# A nanobody against a RelE/ParE family toxin

The site on this bacterial toxin, a RelE/ParE family member from a type II toxin-antitoxin system, poses a mixed chemical problem. Its helices and strands present hydrophobic side chains beside carboxylates and amides, so a binder must cover nonpolar surface while leaving the polar groups access to water or a partner. Every structure and binding outcome described here is inferred by computation rather than observed.

Target sequence: MTDRVKTLIPRQAANQDAADAVDYLVREAGLEVALRFIEAFEDACLHISTHPESGSPRFGWELDRPGLRVWPVQGFGYLAFYYVEEDFVDLWRVLHTSRDIPSSLLGYLTD

Starting nanobody: EVQLVESGGGVVQPGGSLRLSCVASRIDIGHRLMAWYRQTPGNQRDWLATIRGNGGSIYADSVKGRFTVSRDNAKNTVYLQMNSLRPEDTALYYCRDLFGPYWGQGTLVTVSS

Co-folded model of the target and the binder:
């Protein structure tokens, strides 16, 4: 029940996902929108680090991936997919859900 | 405790160059999305550049072509090379890990005649 900050460790795919999201937003919506995404993404990461058990387990149940949790990047339609480990948060992916790409990239959503 | 320590700031004349460093301790930054910001008094922090784990980078228009971000993962360090400095580049410069809550303390750059 204590609010403890767990170190968030992104997998290389999650690092690439976040970088690609920023690049996409700069190109398609402009720098100001991309900066708001960066702020929202930072807020999501802080939330996950401090309240890792609050992320929705729904995708884990639906996809038969026990322990998988999801937290939204507010205002952007991106979801952070992660597991809670004893000493850290294991960030697997950061994916946009309004396109078929997030479903395809997750694999298990389309299976 | 996790720390990000910026250094390399100072006073420089217009047209000059500085290289800023951001050294991380207690955290491995090798795969992390790292960024540089700057702040002038009374204003919000302005994003300048972001560098990926693989070294790829993007820049704000105001600094594109003049600033270069780089990293040396063996030294757990991110750099900001600043060329062709202008008085409007005067600010407190910060580095940040975008995946966590960590800010550096900032290093002051003053560009003046």
């Amino acid at each position: 029940m204590t609010d403890r900050v767990k170190t968030l460790i992104p997998r290389q795919a999650a690092n690439q996902d976040a970088a690609d999201a920023v690049d996409y937003l700069v190109r398609e919506a402009g720098l100001e929108v991309a900066l708001r995404f960066i702020e929202a993404f930072e807020d999501a990461c802080l939330h996950i680090s401090t309240h890792p058990e609050s992320g929705s387990p729904r995708f884990g149940w639906e996809l038969d991936r026990p322990g998988l949790r999801v937290w939204p990047v507010q205002g952007f339609g991106y979801l952070a997919f992660y597991y809670v480990e004893e000493d850290f948060v294991d960030l697997w992916r950061v994916l946009h859900t309004s396109r078929d790409i997030p479903s395809s990239l997750l694999g298990y959503l389309t299976d | 405790e996790v720390q990000l320590v910026e250094s390399g700031g100072g006073v420089v004349q217009p047209g000059g160059s500085l290289r800023l460093s951001c050294v991380a301790s207690r955290i491995d930054i090798g795969h992390r999305l790292m960024a540089w910001y700057r702040q002038t008094p009374g204003n919000q922090r302005d994003w300048l550049a972001t560098i990926r784990g693989n070294g790829g980078s993007i820049y704000a228009d105001s600094v594109k072509g003049r600033f270069t971000v780089s990293r040396d993962n063996a030294k757990n360090t991110v750099y900001l090379q600043m060329n062709s400095l202008r008085p409007e580049d005067t600010a407190l410069y910060y580095c940040r890990d975008l995946f966590g809550p960590y800010w550096g303390q900032g290093t002051l750059v003053t560009v003046s005649s």

Numbering is sequential along each chain and follows no antibody scheme. At the start, the binder's CDR1 loop lies against target Pro10 and Asn15, CDR2 meets target Ala19, Val22 and Asp23, and CDR3 reaches between the strands and the helix bearing target Phe41 and Glu42. Each candidate is made from and compared with the best design so far, called the parent.

## The three binding loops

Our model suggests that Leu98Tyr with Phe99Gly hinders recognition of the target. In the parent, binder Phe99 fills a pocket lined by target Leu8, Pro10, Asn15, Ala18, Phe41 and Leu91, while binder Leu98 rests on target Ile38 and Glu42. The candidate cannot be placed reliably. Glycine would presumably leave the pocket empty, although the larger tyrosine may also contribute.

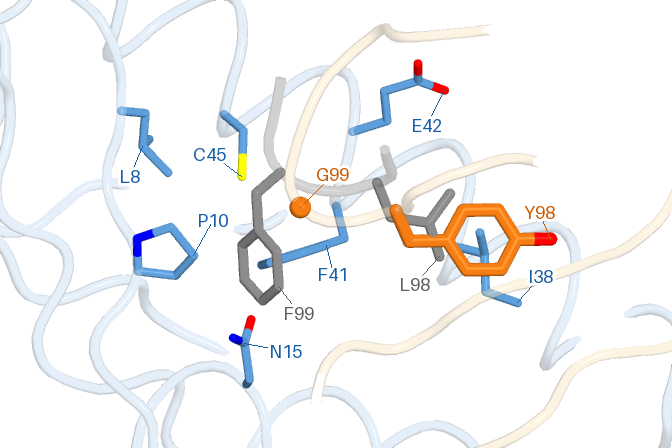
Phe99Gly and Leu98Tyr, with old side chains gray, new ones orange and target residues, including Leu8, Phe41 and Glu42, blue. These views use one predicted model apiece and draw its polar contacts as dashes; only those that persist from model to model count as bonds in the text.

After Arg32Asn, Arg52Leu, Gly53Pro and Leu98Ile, the binder is predicted to lose affinity relative to the parent. Binder Arg32 normally hydrogen-bonds to the backbone of target Leu8, and binder Arg52 forms a salt bridge with target Asp23. Both arginines go at once, and without a dependable structure the loss cannot be assigned to any one replacement.

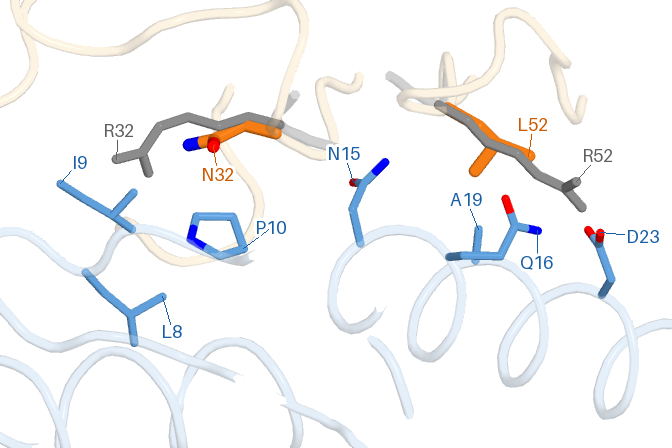
Arg52Leu and Arg32Asn laid onto the parent's pose, near target Leu8, Pro10, Ala19 and Asp23.

Against the target, combining His31Arg, Leu33Phe, Arg96Ser and Tyr102Val makes for a worse predicted binder. Serine cannot reproduce the salt bridge from binder Arg96 to target Glu42, and phenylalanine may crowd target Ala18 and Ala19, where binder Leu33 sits. Both explanations are tentative because the new geometry is uncertain.

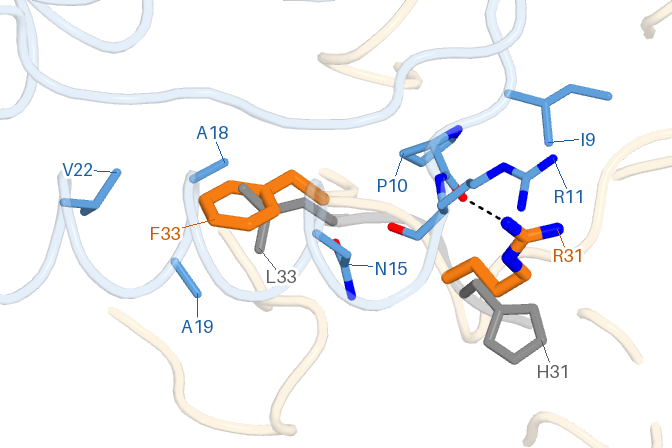
Leu33Phe and His31Arg beside target Asn15, Ala18 and Ala19.

The candidate carrying His31Ser, Gly53Pro and Ile58Leu is, by computation, probably a worse binder. The parent's His31 makes a backbone hydrogen bond with target Asn15, its Gly53 grazes the same residue, and its Ile58 covers target Val22. No trustworthy arrangement emerges to explain the decline.

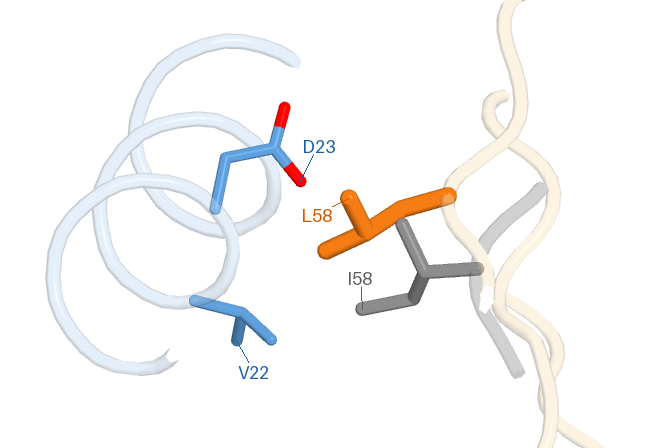
Ile58Leu beside target Val22 and Asp23.

The variant with Arg52Phe, Phe99Leu, Pro101Ile and Tyr102His shows poorer predicted binding. It gives up the charge facing target Asp23, the aromatic ring in the pocket and the proline against target Leu46. Leucine may fill the pocket less completely, but the candidate's contacts are unresolved.

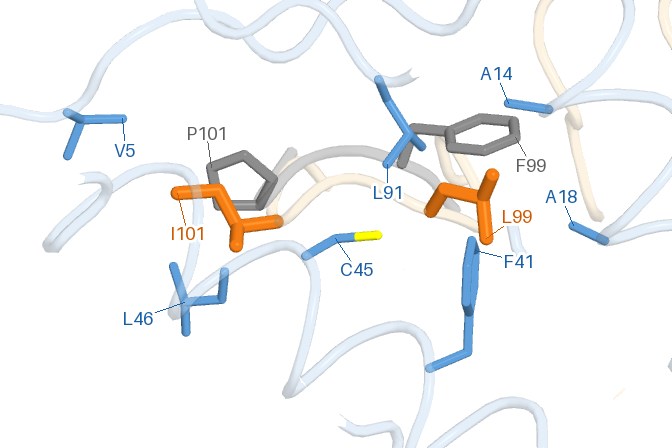
Phe99Leu and Pro101Ile laid onto the parent's pose, near target Phe41, Leu46 and Leu91.

For the variant with Arg32His, Arg52Thr, Gly53Ala and Ile58Thr, the computed affinity declines. Its placement is doubtful, but the shorter side chains may fail to reach target Leu8 and Asp23, and threonine offers target Val22 less nonpolar surface than isoleucine does.

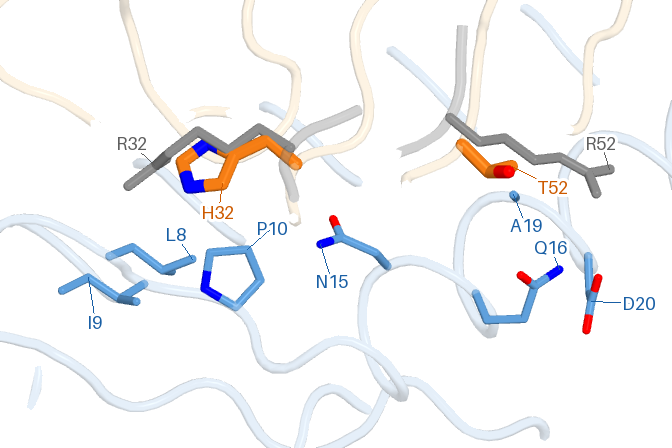
Arg32His and Arg52Thr beside target Leu8, Pro10, Ala19 and Asp20.

Our model suggests that His31Gln, Arg32Met, Ile58Ser and Phe99Val together hinder recognition. Methionine cannot donate arginine's side-chain hydrogen bond to target Leu8, serine is a poor match for target Val22, and valine is short for the pocket. Any of these could matter, as no clear binding mode is found.

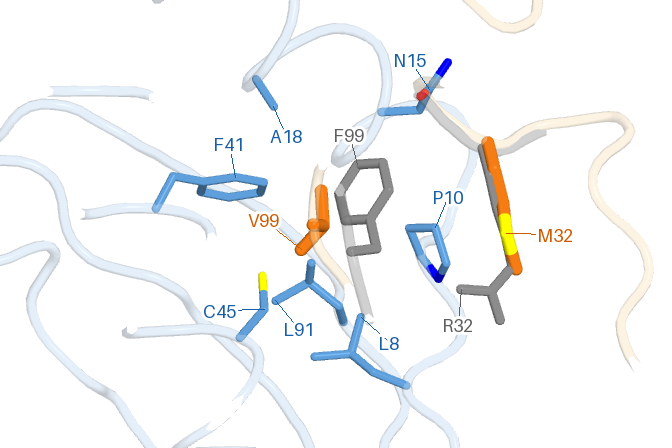
Phe99Val and Arg32Met laid onto the parent's pose, near target Leu8, Pro10 and Phe41.

After Leu33Pro, Asn54Phe and Phe99Asp, the binder is expected to lose affinity, and the starting design remains the parent. Proline removes the backbone NH at binder position 33, which has a backbone hydrogen bond with target Asn15, while aspartate brings charge to a largely nonpolar pocket. Both are plausible costs, though the complex cannot be modelled with confidence.

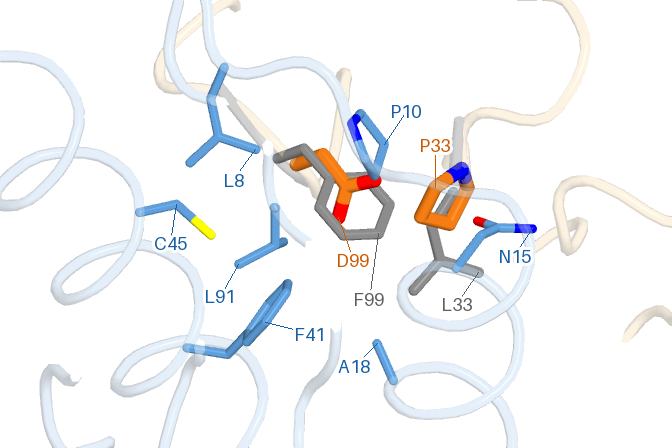
Phe99Asp and Leu33Pro laid onto the parent's pose, near target Asn15, Ala18, Phe41 and Leu91.

## The helical face and its borders

Against the target, Arg52Leu alone makes for a better predicted binder, which becomes the parent. Arginine's contact with target Ala19 and salt bridge to Asp23 give way to leucine packing against target Val22, and binder Asn54 now hydrogen-bonds to that aspartate. Binder Ile58 leaves target Val22, and binder Leu33 loses its backbone bond to target Asn15. The exchange probably pays because it covers nonpolar surface while the carboxylate keeps a partner. The earlier loss involving Arg52Leu therefore seems to depend on the replacements that accompanied it.

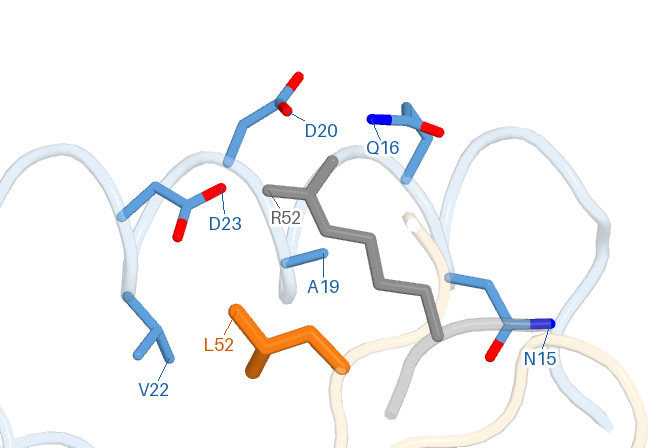
Arg52Leu beside target Ala19, Val22 and Asp23.

The candidate carrying Arg32Lys, Leu33Val, Phe99Met and Tyr102Phe is, by prediction, probably a far worse binder. These mild-looking replacements alter the partners of target Pro10, Ala18 and Ala19, take the ring out of the pocket, and remove the hydroxyl from binder Tyr102, which in this parent hydrogen-bonds to target Thr7. No reliable complex is available to separate their effects.

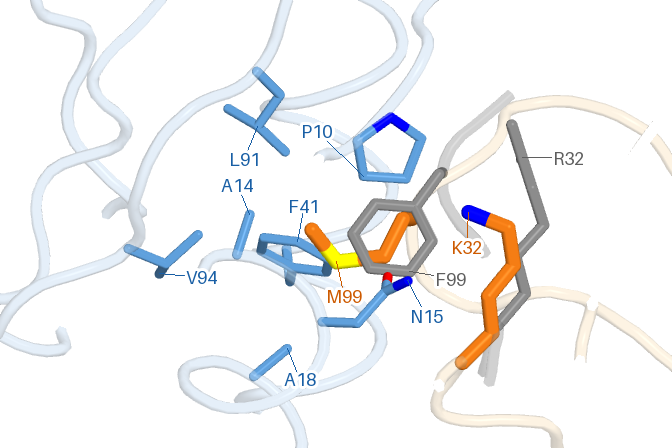
Phe99Met and Arg32Lys beside target Pro10, Asn15, Phe41 and Leu91.

The variant with Leu33Ile, Ile58Leu and Pro101Val shows better predicted binding and is carried forward. Binder residue 33 shifts from target Ala18 and Ala19 to Ala19 and Val22, and binder residue 58 adds target Val26 to its contact with Leu31. Binder Val101 keeps target Leu46 but not proline's contacts with target Val5 and Ser49. A closer hydrophobic fit along the helices may outweigh these losses and that of the salt bridge from binder Arg96.

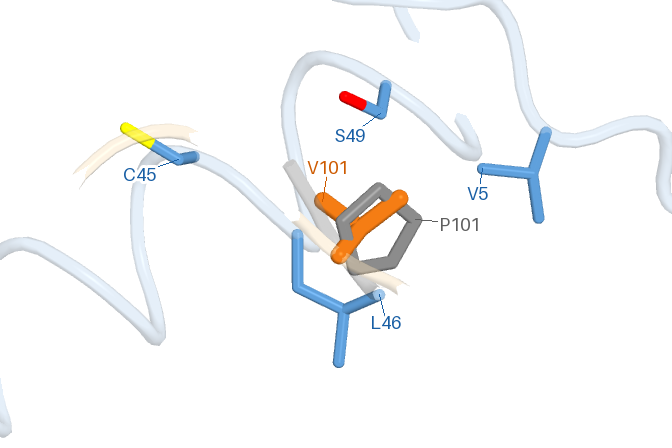
Pro101Val beside target Val5, Cys45, Leu46 and Ser49.

## CDR1 and the neighboring loops

For the variant with His31Asn and Arg32Pro, the computed affinity improves, giving a new parent. The old residues make a backbone bond to target Asn15 and lean on target Pro10, respectively, whereas the new ones only brush Asn15. Binder Ile29 takes over both roles, and binder Arg96 regains its salt bridge with target Glu42. Proline may restrict CDR1 to a shape that presents Ile29 to the target, although this pair does not isolate its effect.

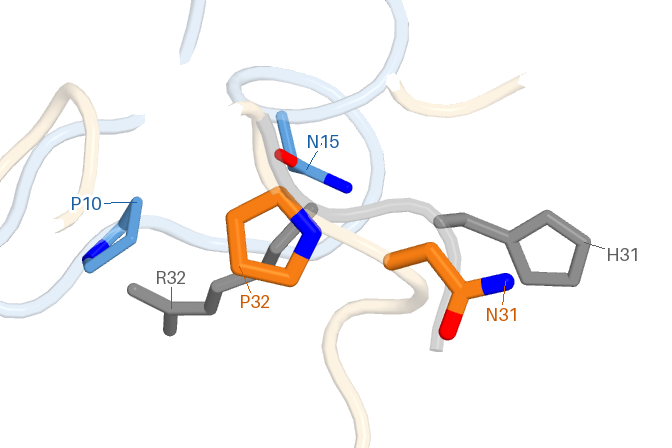
Arg32Pro and His31Asn beside target Pro10 and Asn15.

Our model suggests that Pro32Arg, Gly56Leu and Leu98Ile together leave recognition about the same, so the parent stands. The restored arginine reclaims target Pro10, while binder Ile29 loses both its interactions. Binder Ile98 touches target Ile38 and Phe41 as leucine does, binder Leu56 skims target Val26, and binder Leu52 regains target Val22. Gains and losses may cancel.

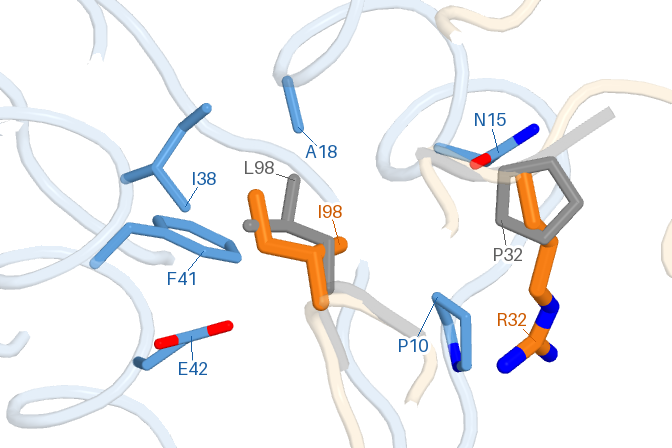
Leu98Ile and Pro32Arg beside target Pro10, Asn15, Ile38 and Phe41.

After Gly56Leu, Ser57Lys, Leu98Ile and Gly100Ser, the binder is predicted to gain affinity, and all are retained. Binder Ile98 again meets target Ile38 and Phe41, binder Leu56 only grazes target Asp23, and the new lysine and serine make no lasting contact. The added packing lies elsewhere, between binder Ile29 and target Gln12 and between binder Leu52 and target Val22. Replacing glycines may steady the loops, but the direct contacts do not explain the gain.

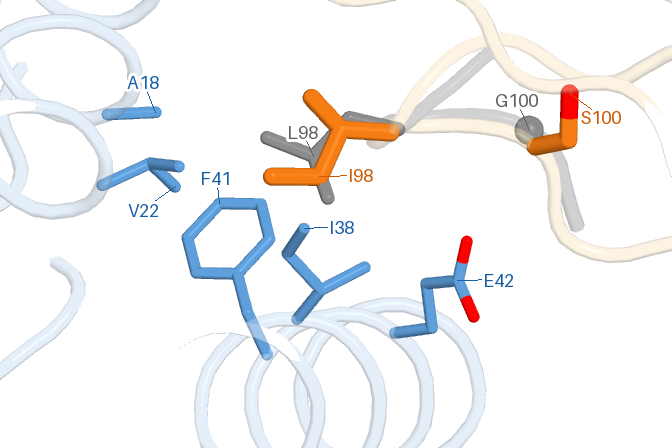
Leu98Ile and Gly100Ser beside target Ala18, Ile38, Phe41 and Glu42.

## The pocket and its surroundings

Against the target, Gly53Pro with Tyr102Met makes for a better predicted binder and the next parent. Proline settles against target Ala19, where glycine makes no steady contact, while methionine gives up tyrosine's contact with target Val5. Binder Ile98 and Phe99 both gain target Ala18, and binder Asn31 forms a backbone bond with target Asn15. A compact ring plausibly suits the small alanine, though Gly53Pro also appears in earlier losing combinations and is never tested alone.

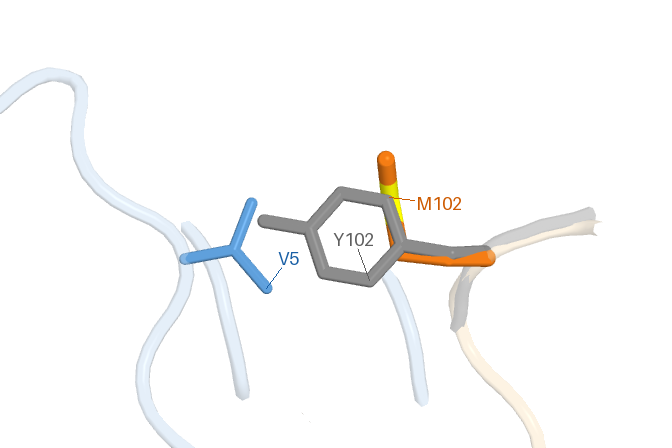
Tyr102Met beside target Val5.

The candidate carrying Gly30Leu, Pro53Ala and Phe99Ile is, by computation, probably a far worse binder and is set aside. Binder Ile99 keeps target Leu8, Pro10 and Phe41 and adds Cys45, but no longer reaches target Asn15, Ala18 or Leu91. Neither binder Leu30 nor Ala53 holds a steady contact, and binder Arg26 and Ile29 lose their hydrogen bonds. An underfilled pocket is a likely contributor, alongside the disturbed loops.

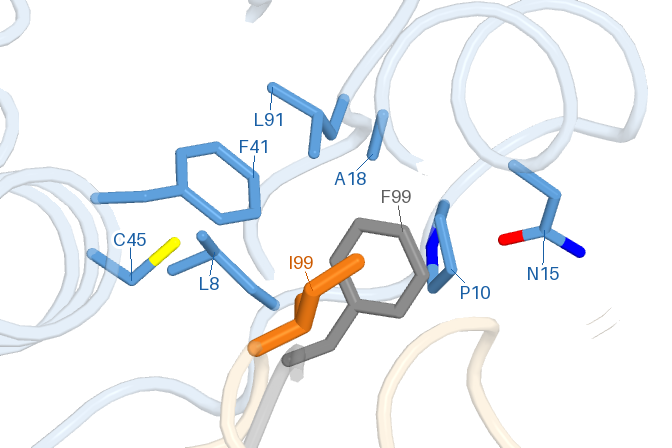
Phe99Ile among target Leu8, Pro10, Ala18, Phe41, Cys45 and Leu91.

The variant with Ile29Phe, Asn54Gln, Tyr59Ile and Phe99His shows much poorer predicted binding. Binder His99 retains only target Leu8 and Pro10, suggesting that a smaller, polar ring cannot stand in for phenylalanine. Binder Phe29 lacks isoleucine's hold on target Pro10 and Asn15, and the longer Gln54 misses the hydrogen bond to target Asp23. Binder position 59 stays at the fringe of target Leu31.

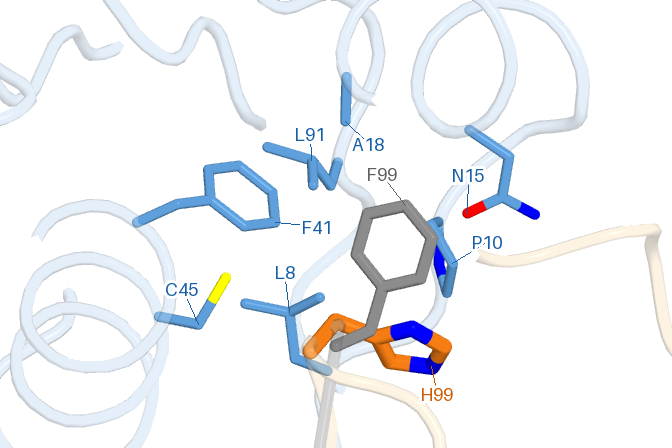
Phe99His among target Leu8, Pro10, Ala18, Phe41 and Leu91.

For the Pro32His variant, the predicted affinity declines, and proline is kept. Histidine lies more closely against target Asn15, yet binder Ile29 loses target Pro10 and Asn15, and binder Arg26 loses its bond to the backbone of target Leu8. This isolated replacement supports the inference that proline organizes CDR1. Pro32Arg displaces Ile29 similarly, with its cost perhaps offset by the accompanying replacements.

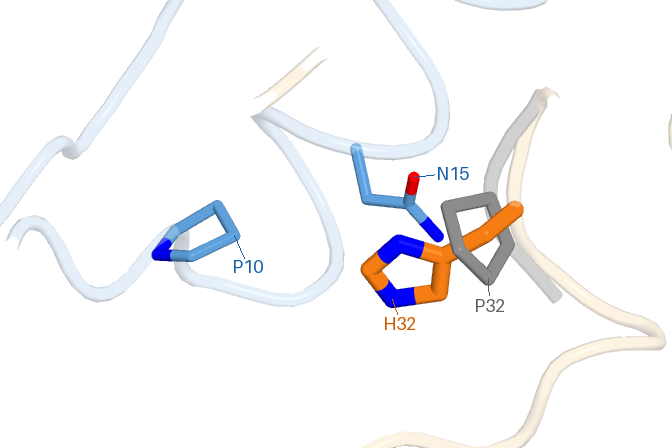
Pro32His beside target Pro10 and Asn15.

## The whole interface

The best design is the parent established by Gly53Pro and Tyr102Met. It also carries His31Asn, Arg32Pro, Leu33Ile, Arg52Leu, Gly56Leu, Ser57Lys, Ile58Leu, Leu98Ile, Gly100Ser and Pro101Val. Its interface is modelled with confidence, and its predicted binding is far better than that of the starting nanobody.

Final sequence: EVQLVESGGGVVQPGGSLRLSCVASRIDIGNPIMAWYRQTPGNQRDWLATILPNGLKLYADSVKGRFTVSRDNAKNTVYLQMNSLRPEDTALYYCRDIFSVMWGQGTLVTVSS

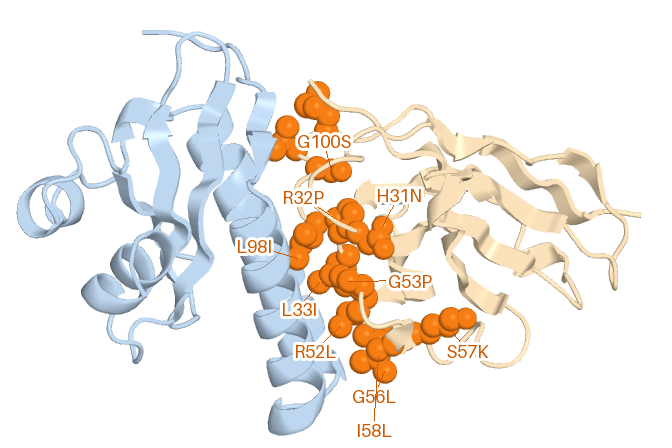
The final complex, with the target pale blue, the binder pale orange and side chains that differ from the start as orange spheres.

The predictions favor phenylalanine at binder position 99, spanning the pocket from target Leu8 and Pro10 to Phe41 and Leu91. Every candidate with a smaller, aliphatic or polar residue there fares worse, although each also carries other replacements. Across the helices, the favored side chains are mostly aliphatic: binder Ile33, Leu52 and Pro53 over target Ala19 and Val22, binder Leu58 on target Val26 and Leu31, binder Ile98 on target Ala18, Ile38 and Phe41, and binder Val101 on target Cys45 and Leu46. The binder's framework Trp47 covers target Leu31 and Leu35.

Among polar interactions, the predictions favor a neutral hydrogen bond from binder Asn54 to target Asp23, with leucine at binder position 52 in place of the salt-bridging arginine. They also favor a CDR1 containing Pro32, in which binder Ile29 and Asn31 make backbone bonds with target Asn15 and binder Arg26 reaches the backbone of target Leu8. The changes to avoid appear to be those that empty the pocket, put polarity into it, or add a local contact at the expense of this loop's shape.